Scientist: The target is a CarD-like/TRCF RNAP-interacting domain-containing protein from Bacillota.

Target sequence: MNNYFISKDNKSGEIVYLEYDKEGYKVTPKRKKEDAIEVNKIVFVSPKLTEKLIKKKIDHKLDKLLYELNLINIDDEDNDSGNSEKIRDMLKEAEKFRLSIINNYKKYLGNSYITLTLKKMQIIIDGYKAKLYAIKERENEKILISMFNQMRVEEEPEKKGKGR

Starting minibinder: DEEISEEEREERRAALEELKSQVEPLLKILEDMGGDDPDFQEVREQLKELLKMIEEMKKGFFTFEQFDQVVQQVQPFQELVALLQDL

A model of the two together, with the target as the first chain:
């Protein structure tokens, strides 16, 4: 079995193949490449491809966050506890993602894309916060009604039953 | 200098096997990403070509420059896969 090394001649810059066998190796200029590894087939992942892949993953994550926001139905008051928990989880995920874009990915992306993406993220985060605020306002109203009903019960001591 | 010792040949083969063990998991991760997206298909094919080159080097001969070039290509793929996994 013959061994080959690729070397560059310092004077000519010509690529020279070094053939290795039982007797050692020797210079074999202008030899057929069929027995040598083809160096020019080595592939580098390009910055342009890297940017495209990262954009697609970011865009997909944005779409998912928006989709989940739109699925939350806060008009269903019986699910306020479940919705509130989901919103808090999604806000935590969204804030981590926003920081990740700023800290880890902006160097791979153009400034206009980053600016637009961060604006989209803020709109989505504000949407989650708005739904959470509506649930919190409903909870506060229930607390105030309960306090009012307790005051009525103390003024009307014979009132019994399933009060608030 | 003149001949590559049996120990040096085995060291070179072991280094290529280690390099393969670093690359194969990356392809497996990428195969689970992106579905039929052409850009994800392109990077998976690039990584398959890298693995093919490593296997050809194990069967034949290579220079230190060729080995260094292959090693230099693994790191960008490792970084890319890590970036994509965090998304």
């Amino acid at each position: 079995m013959n061994n080959y090394f690729i070397s560059k001649d310092n004077k000519s810059g010509e690529i020279v193949y070094l053939e290795y066998d039982k007797e050692g190796y020797k210079v074999t200029p202008k030899r057929k490449k069929e027995d040598a590894i083809e160096v020019n087939k080595i592939v580098f992942v390009s910055p342009k491809l890297t940017e495209k892949l990262i954009k697609k993953k970011i865009d997909h994550k944005l779409d998912k966050l928006l989709y989940e926001l739109n699925l939350i139905n806060i008009d269903d008051e019986d699910n306020d506890s479940g919705n509130s928990e989901k919103i808090r989880d999604m806000l935590k995920e969204a804030e981590k993602f926003r920081l990740s874009i700023i800290n880890n990915y902006k160097k791979y992306l153009g400034n206009s894309y980053i600016t637009l993406t961060l604006k989209k993220m803020q709109i989505i985060i504000d949407g989650y916060k708005a739904k959470l605020y509506a649930i919190k306002e409903r909870e506060n109203e229930k607390i105030l009604i309960s306090m009012f009903n307790q005051m009525r019960v103390e003024e009307e001591p014979e009132k019994k039953g399933k009060g608030r | 200098d003149e001949e590559i010792s049996e120990e040096e040949r085995e060291e070179r083969r072991a280094a290529l096997e280690e390099l393969k063990s670093q690359v194969e998991p990356l392809l497996k991760i990428l195969e689970d990403m992106g579905g039929d997206d052409p850009d994800f298909q392109e990077v998976r094919e690039q990584l398959k070509e890298l693995l093919k080159m490593i296997e050809e080097m194990k069967k034949g001969f290579f220079t230190f420059e060729q080995f260094d070039q292959v090693v230099q290509q693994v790191q960008p793929f490792q970084e890319l896969v890590a970036l994509l996994q965090d998304l």

All structures and outcomes here come from computed predictions, not measurements.

Is K52E+L87I in the binder likely to hurt the interaction?

Colleague: No, it probably stays the same, so the starting design remains the running best. Binder position 52 makes no steady contact either way. Ile87, like the leucine it replaces, packs against the target's Ile54, Lys57, Ile58, Phe97 and Tyr105, a largely hydrophobic patch that seems to accept either shape.

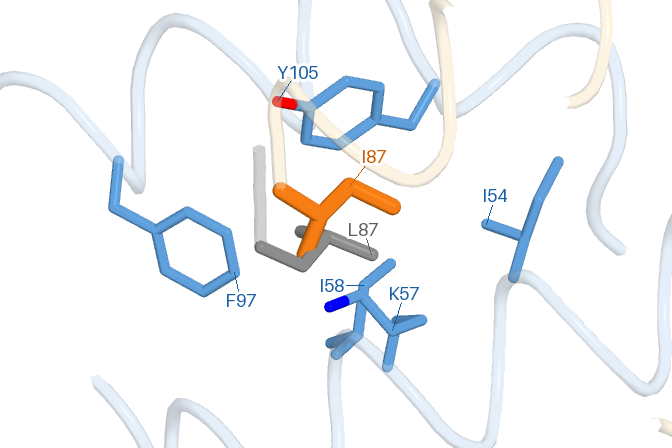
L87I beside target Ile54, Lys57, Ile58, Phe97 and Tyr105, with the old side chain gray, the new one orange and target residues blue. In every panel, a dashed line is a polar contact in that particular model; the description keeps to bonds found in a majority of the models.

Scientist: Does predicted binding rise after D1N+D39N+L87M?

Colleague: No, it falls sharply. With no reliable pose, there are no new contacts to examine. The binder's Asp1 only grazed the target, but its Asp39 formed a salt bridge with target Lys56, which neutral asparagine cannot do. That loss or a poor fit of methionine could be responsible.

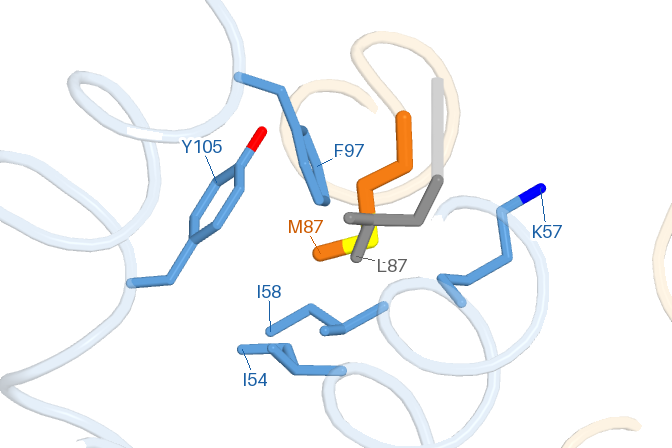
L87M with target Ile54, Lys57, Ile58, Phe97 and Tyr105.

Scientist: Would you expect a stronger or weaker binder from E56V+Q73A+P76Q+L87I?

Colleague: Stronger, and it becomes the running best. The binder's Val56 reaches target Ile37, where glutamate had no steady contact. Ala73 stays against target Phe44 but gives up glutamine's hydrogen bond to the target's Val43 backbone. Gln76 touches lightly, though removing proline may steady the binder's helix. Ile87 keeps the same partners and made no apparent difference earlier, so the gain probably comes from the other changes.

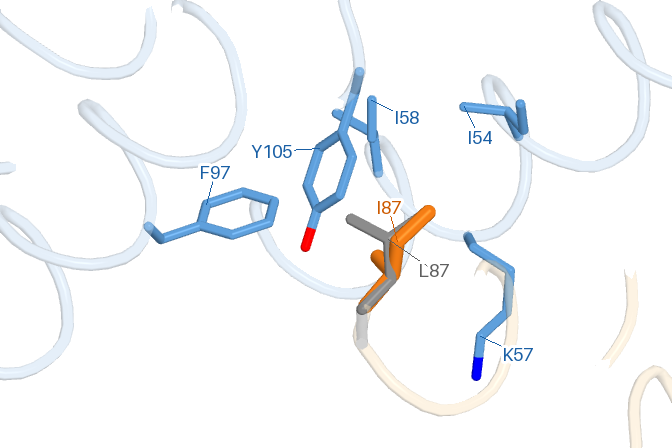
L87I against target Ile54, Lys57, Ile58, Phe97 and Tyr105.

Scientist: Sort E2D+T63V+F64E+Q66M by predicted binding: stronger, weaker or no change.

Colleague: No change, so the running best stands. The binder's Val63 gains packing on target Ile6, while Met66 trades glutamine's packing on target Val39 for glancing contacts. These may cancel out. Binder positions 2 and 64 stay off the interface.

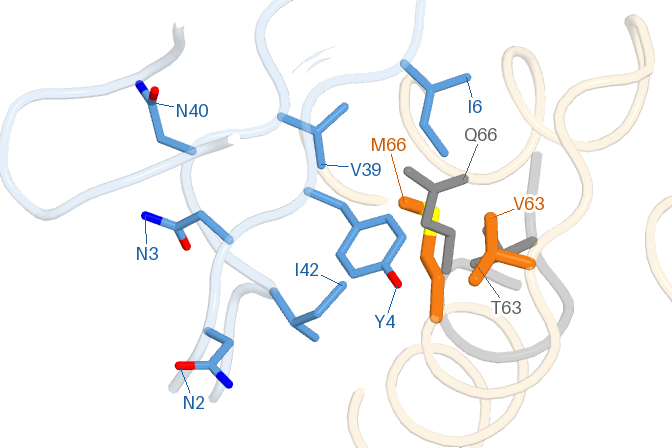
Q66M and T63V near target Tyr4, Ile6, Val39 and Ile42.

Scientist: Is V56F+Q66Y+D86Y+I87N likely to hurt?

Colleague: Yes, it likely does. The binder's Phe56 and Tyr66 add contacts with target Phe5 and Ile42, respectively, but Tyr86 loses aspartate's hydrogen bond to target Tyr105. Asn87 gives up isoleucine's packing for a hydrogen bond to target Lys57. I suspect a small polar residue serves that hydrophobic patch poorly.

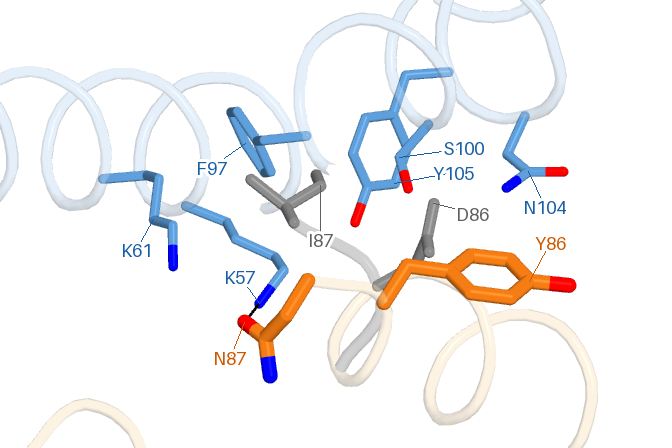
I87N and D86Y near target Lys57, Phe97 and Tyr105, with the old binder laid onto the new pose.

Scientist: Does modelled binding rise with F40M+M53L+V56S+Q66E?

Colleague: No, it falls. The binder's Phe40 lay against target Leu53 and Lys57, whereas methionine only brushes that leucine. Binder Leu53 keeps target Ile42 but loses Val39, and Ser56 lets go of target Ile37. Glu66 still meets target Val39. Thinner hydrophobic packing is a plausible cause.

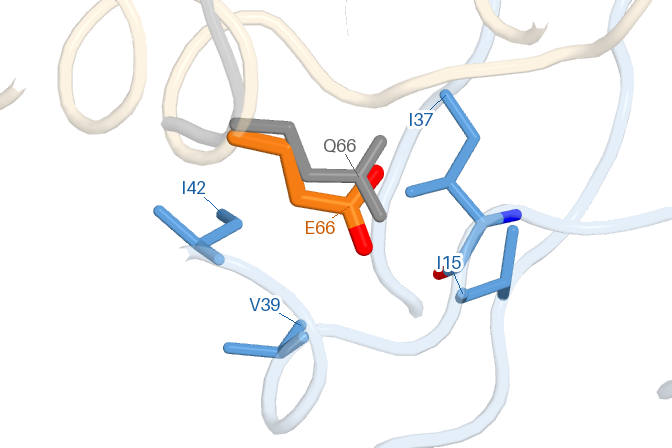
Q66E near target Ile37, Val39 and Ile42, with the old binder superimposed on the new pose.

Scientist: With E42K+L80F, is the predicted binder stronger or weaker?

Colleague: Much weaker, and the contacts don't readily explain it. The binder's Lys42 still packs on target Leu49, and Phe80 adds target Thr50 to Val45 and Leu53. Binder Leu84 does lose a backbone hydrogen bond to target Lys57. The ring may crowd the interface, or the positive charge may suit this lysine-rich target helix badly.

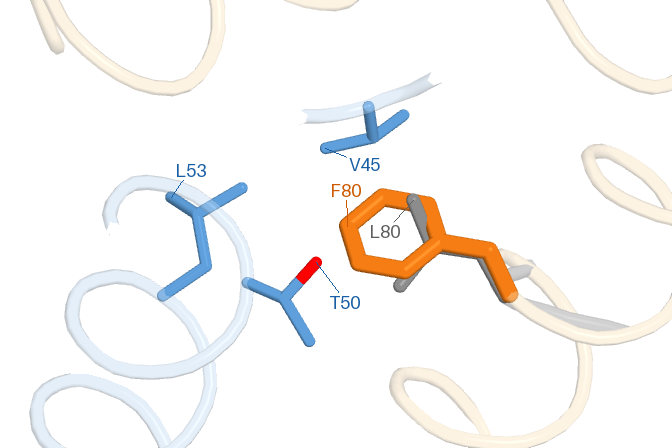
L80F with target Val45, Thr50 and Leu53, the old binder overlaid on the new pose.

Scientist: Where do the predictions put D39E+D86E: stronger, weaker or unchanged?

Colleague: Weaker. The binder's Glu39 keeps the salt bridge to target Lys56, while Glu86 rests against target Tyr105 without aspartate's hydrogen bond. Both charges are preserved, so the extra length may fit less well at one or both positions.

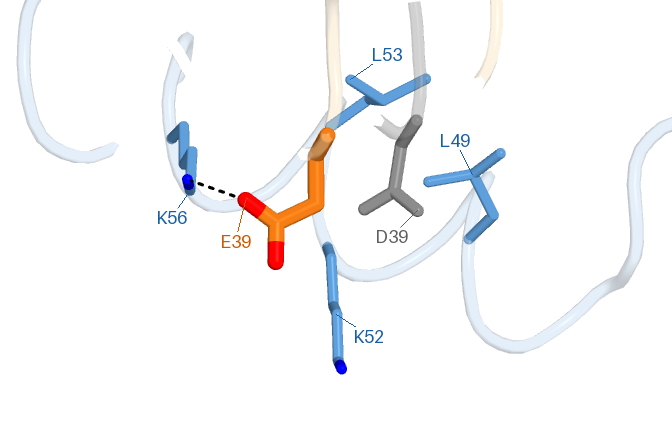
D39E among target Leu49, Lys52, Leu53 and Lys56.

Scientist: Should I expect E42R+F64L+I87E to hurt?

Colleague: Yes, it probably weakens the interaction. The binder's Arg42 brings a positive charge close to target Lys52. Glu87 leaves the hydrophobic patch for a salt bridge with target Lys96, and binder Leu83 and Leu84 lose target Ile54. Position 64 remains out of contact. Repulsion and lost packing could both contribute.

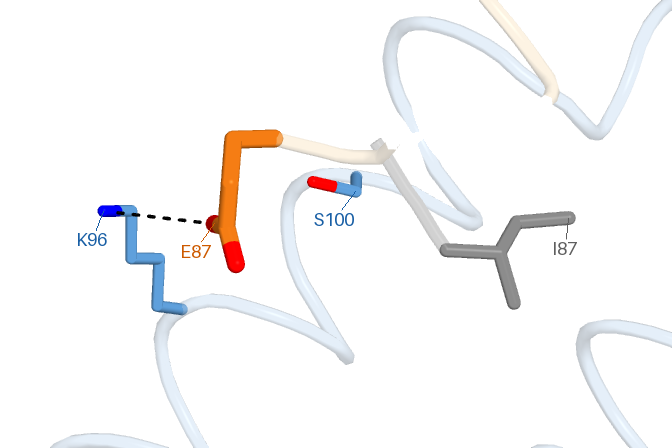
I87E near target Lys96 and Ser100, with the old binder laid onto the new pose.

Scientist: Determine whether computed binding rises after Q46M+F61Y.

Colleague: Yes, it rises, and this candidate is the new running best. The binder's Gln46 packed only on target Val43, while methionine extends across Phe44 and Val45 too. A flexible nonpolar chain plausibly suits that hydrophobic stretch. Binder Tyr61 loses phenylalanine's contact with target Tyr4, but in the shifted pose Gln72 meets target Phe44 and Gln76 hydrogen-bonds to the target's Val45 backbone. Neither change is tested alone.

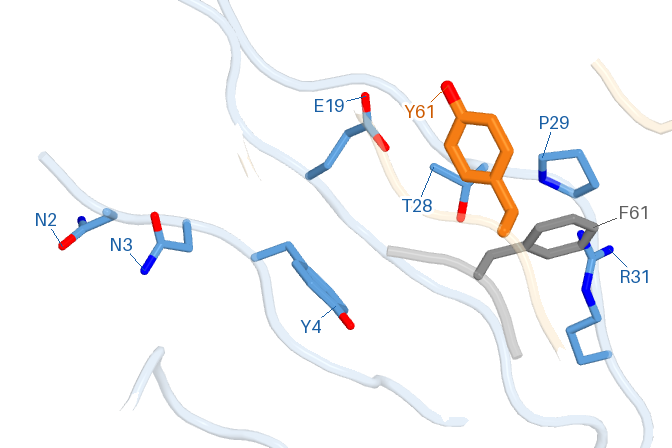
F61Y near target Asn3, Tyr4, Glu19 and Pro29.

Scientist: Would you predict a stronger or weaker binder with D37M+L83K?

Colleague: Far weaker. The binder's Met37 cannot keep aspartate's salt bridge to target Lys56. Lys83 retains target Tyr108 and makes a backbone hydrogen bond to Tyr105, but loses leucine's packing on Ile54 and Tyr105. Removing a charge pair and placing a charge among hydrophobic groups may both be costly.

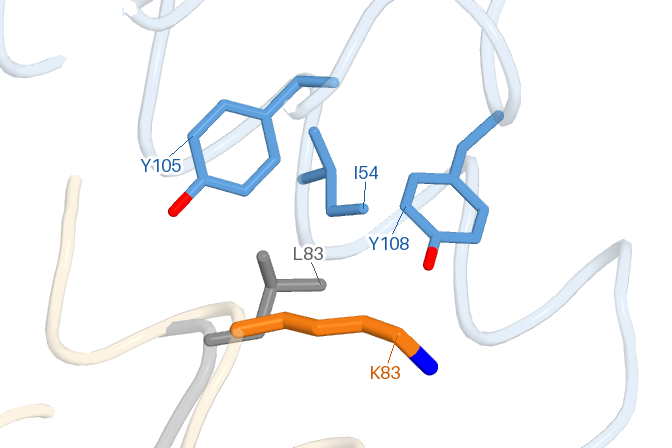
L83K beside target Ile54, Tyr105 and Tyr108.

Scientist: Classify D1E+D37N+F40L+L50V as predicted stronger, weaker or unchanged.

Colleague: Weaker, by a wide margin. Target Lys56 loses its salt bridges to both binder positions 37 and 39, although Asp39 pairs with target Lys52 instead. The binder's Leu40 holds target Leu53 but no longer reaches Lys57. Glu1 and Val50 make little or no contact, so I suspect the losses around those lysines.

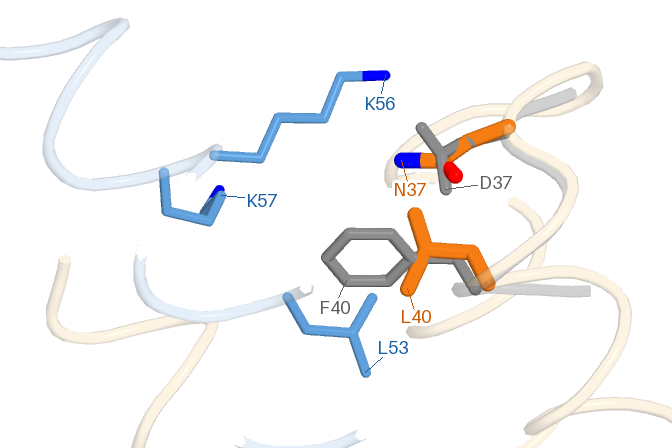
F40L and D37N with target Leu53, Lys56 and Lys57.

Scientist: Is F40L+V70I+F77L likely to harm binding?

Colleague: Yes, it likely does. The binder's Leu40 again misses target Lys57, and binder Val43 and Leu80 slip off target Leu53. Leu77 still packs on target Val45, and position 70 only skims target Ile42 either way. The aromatic rings may supply bulk that keeps neighboring side chains seated.

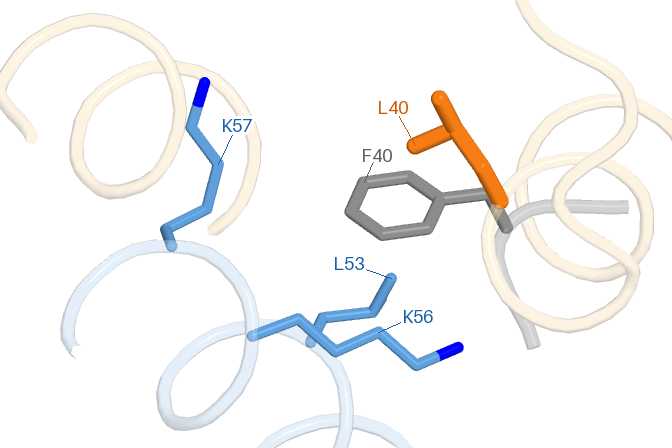
F40L beside target Leu53, Lys56 and Lys57.

Scientist: Does predicted binding go up with M57W+Q66V+I87V?

Colleague: No, it drops steeply. The binder's Trp57 gains target Val39, and position 66 remains marginal. Val87 adds a backbone hydrogen bond to target Tyr105 but loses Ile54 and Ile58. Valine may be too short to fill the patch, though the bulky tryptophan could also disturb the fit.

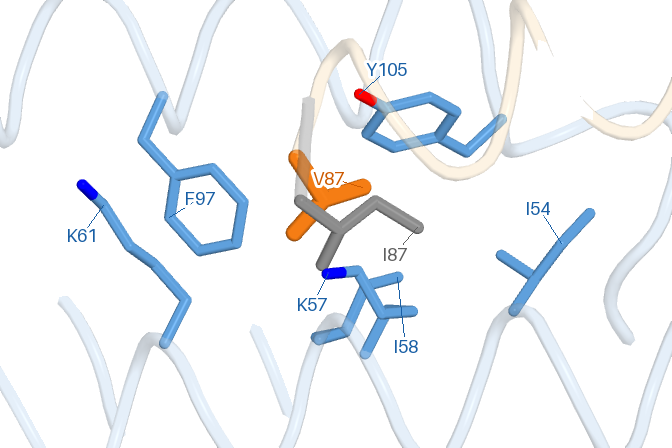
I87V with target Ile54, Lys57, Ile58, Phe97 and Tyr105.

Scientist: Is the modelled binder stronger or weaker after Q66L+Q69K+A73G?

Colleague: Neither; it is comparable, and the running best stays. The binder's Leu66 and Lys69 pack on target Val39, and Lys69 trades target Ile42 for a hydrogen bond to Asn40. Gly73 loosens alanine's contact with target Phe44. Gains and losses appear to balance.

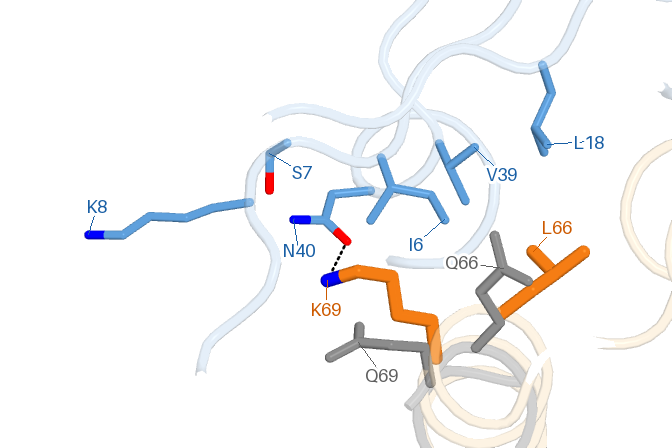
Q69K and Q66L near target Val39 and Asn40, with the old binder superimposed on the new pose.

Scientist: Which predicted bin takes M53K+Q69K+D86G: stronger, weaker or no change?

Colleague: Stronger, making it the running best. The binder's Lys53 exchanges methionine's packing on target Val39 and Ile42 for a hydrogen bond to the target's Lys41 backbone, where a carbonyl would suit lysine's amino group. Lys69 touches only lightly. Gly86 loses aspartate's hydrogen bond to target Tyr105, but binder Leu83 now bonds to that residue through its backbone. The aspartate's bond therefore looks dispensable, though no single change can claim the gain.

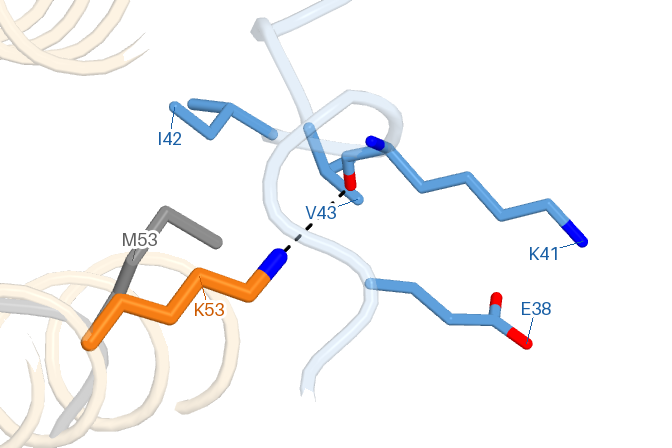
M53K near target Glu38, Lys41, Ile42 and Val43, with the old binder overlaid on the new pose.

Scientist: Is E65R+L83M likely to hurt the interaction?

Colleague: Yes, it probably does. The binder's Arg65 loses glutamate's faint contact with target Asn40. Met83 keeps target Tyr105 and Tyr108 and adds Ile54, but the backbone hydrogen bond to Tyr105 disappears, and binder Tyr61 leaves target Phe5. The shifted pose may cost more than the added packing returns.

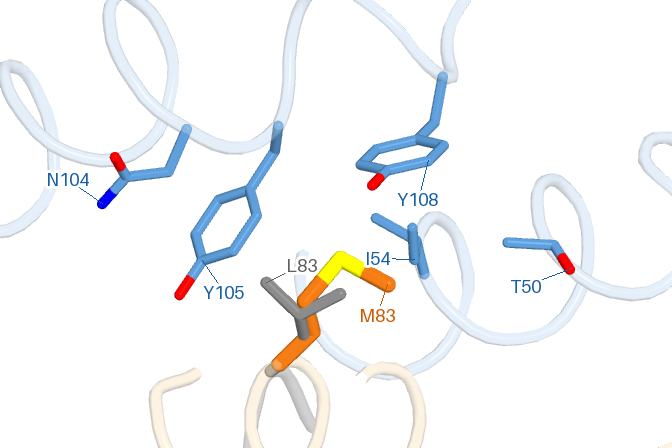
L83M with target Ile54, Tyr105 and Tyr108.

Scientist: Which design is best overall?

Colleague: The one carrying Q46M+M53K+E56V+F61Y+Q69K+Q73A+P76Q+D86G+L87I. It is predicted to bind far better than the starting design, with a confidently modelled interface.

Final sequence: DEEISEEEREERRAALEELKSQVEPLLKILEDMGGDDPDFQEVREMLKELLKKIEVMKKGYFTFEQFDKVVQAVQQFQELVALLQGI

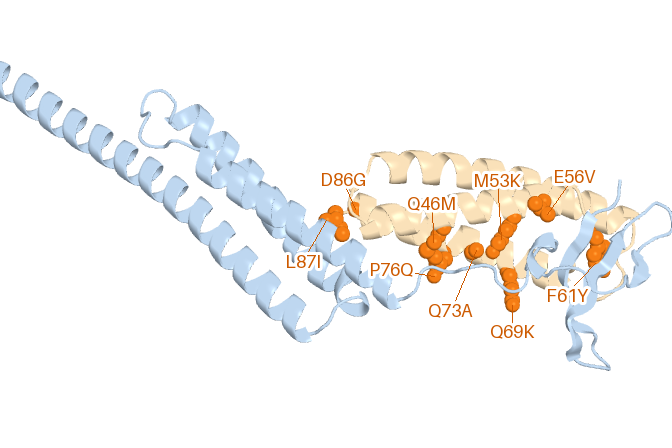
The final complex, with the target pale blue, the binder pale orange and side chains that differ from the start as orange spheres.

Scientist: What does this target want from a binder?

Colleague: The predictions favor a hydrophobic core flanked by acidic residues, though grouped changes leave each position's share uncertain. On the binder, they favor isoleucine or leucine at 87 for the patch around target Ile54, Ile58 and Phe97, and Leu83 against the target's Tyr105 and Tyr108. Binder Phe40, Val43, Leu80 and Leu84 cover target Leu53. Binder Asp37 and Asp39 pair with target Lys56, with Glu42 nearby.

Along the target's Lys41 to Val45 stretch, the best design packs with Met46, Ala73 and Phe77 and reaches the backbone with Lys53 and Gln76. Its Tyr61 rests on target Phe5, Leu18 and Tyr20.

The predictions argue against removing the binder's charges at 37 and 39, putting a positive charge at 42, replacing Phe40 or Leu83, enlarging Leu80, or making 87 shorter or polar. Added contacts often fail to improve predicted binding when that core is disturbed.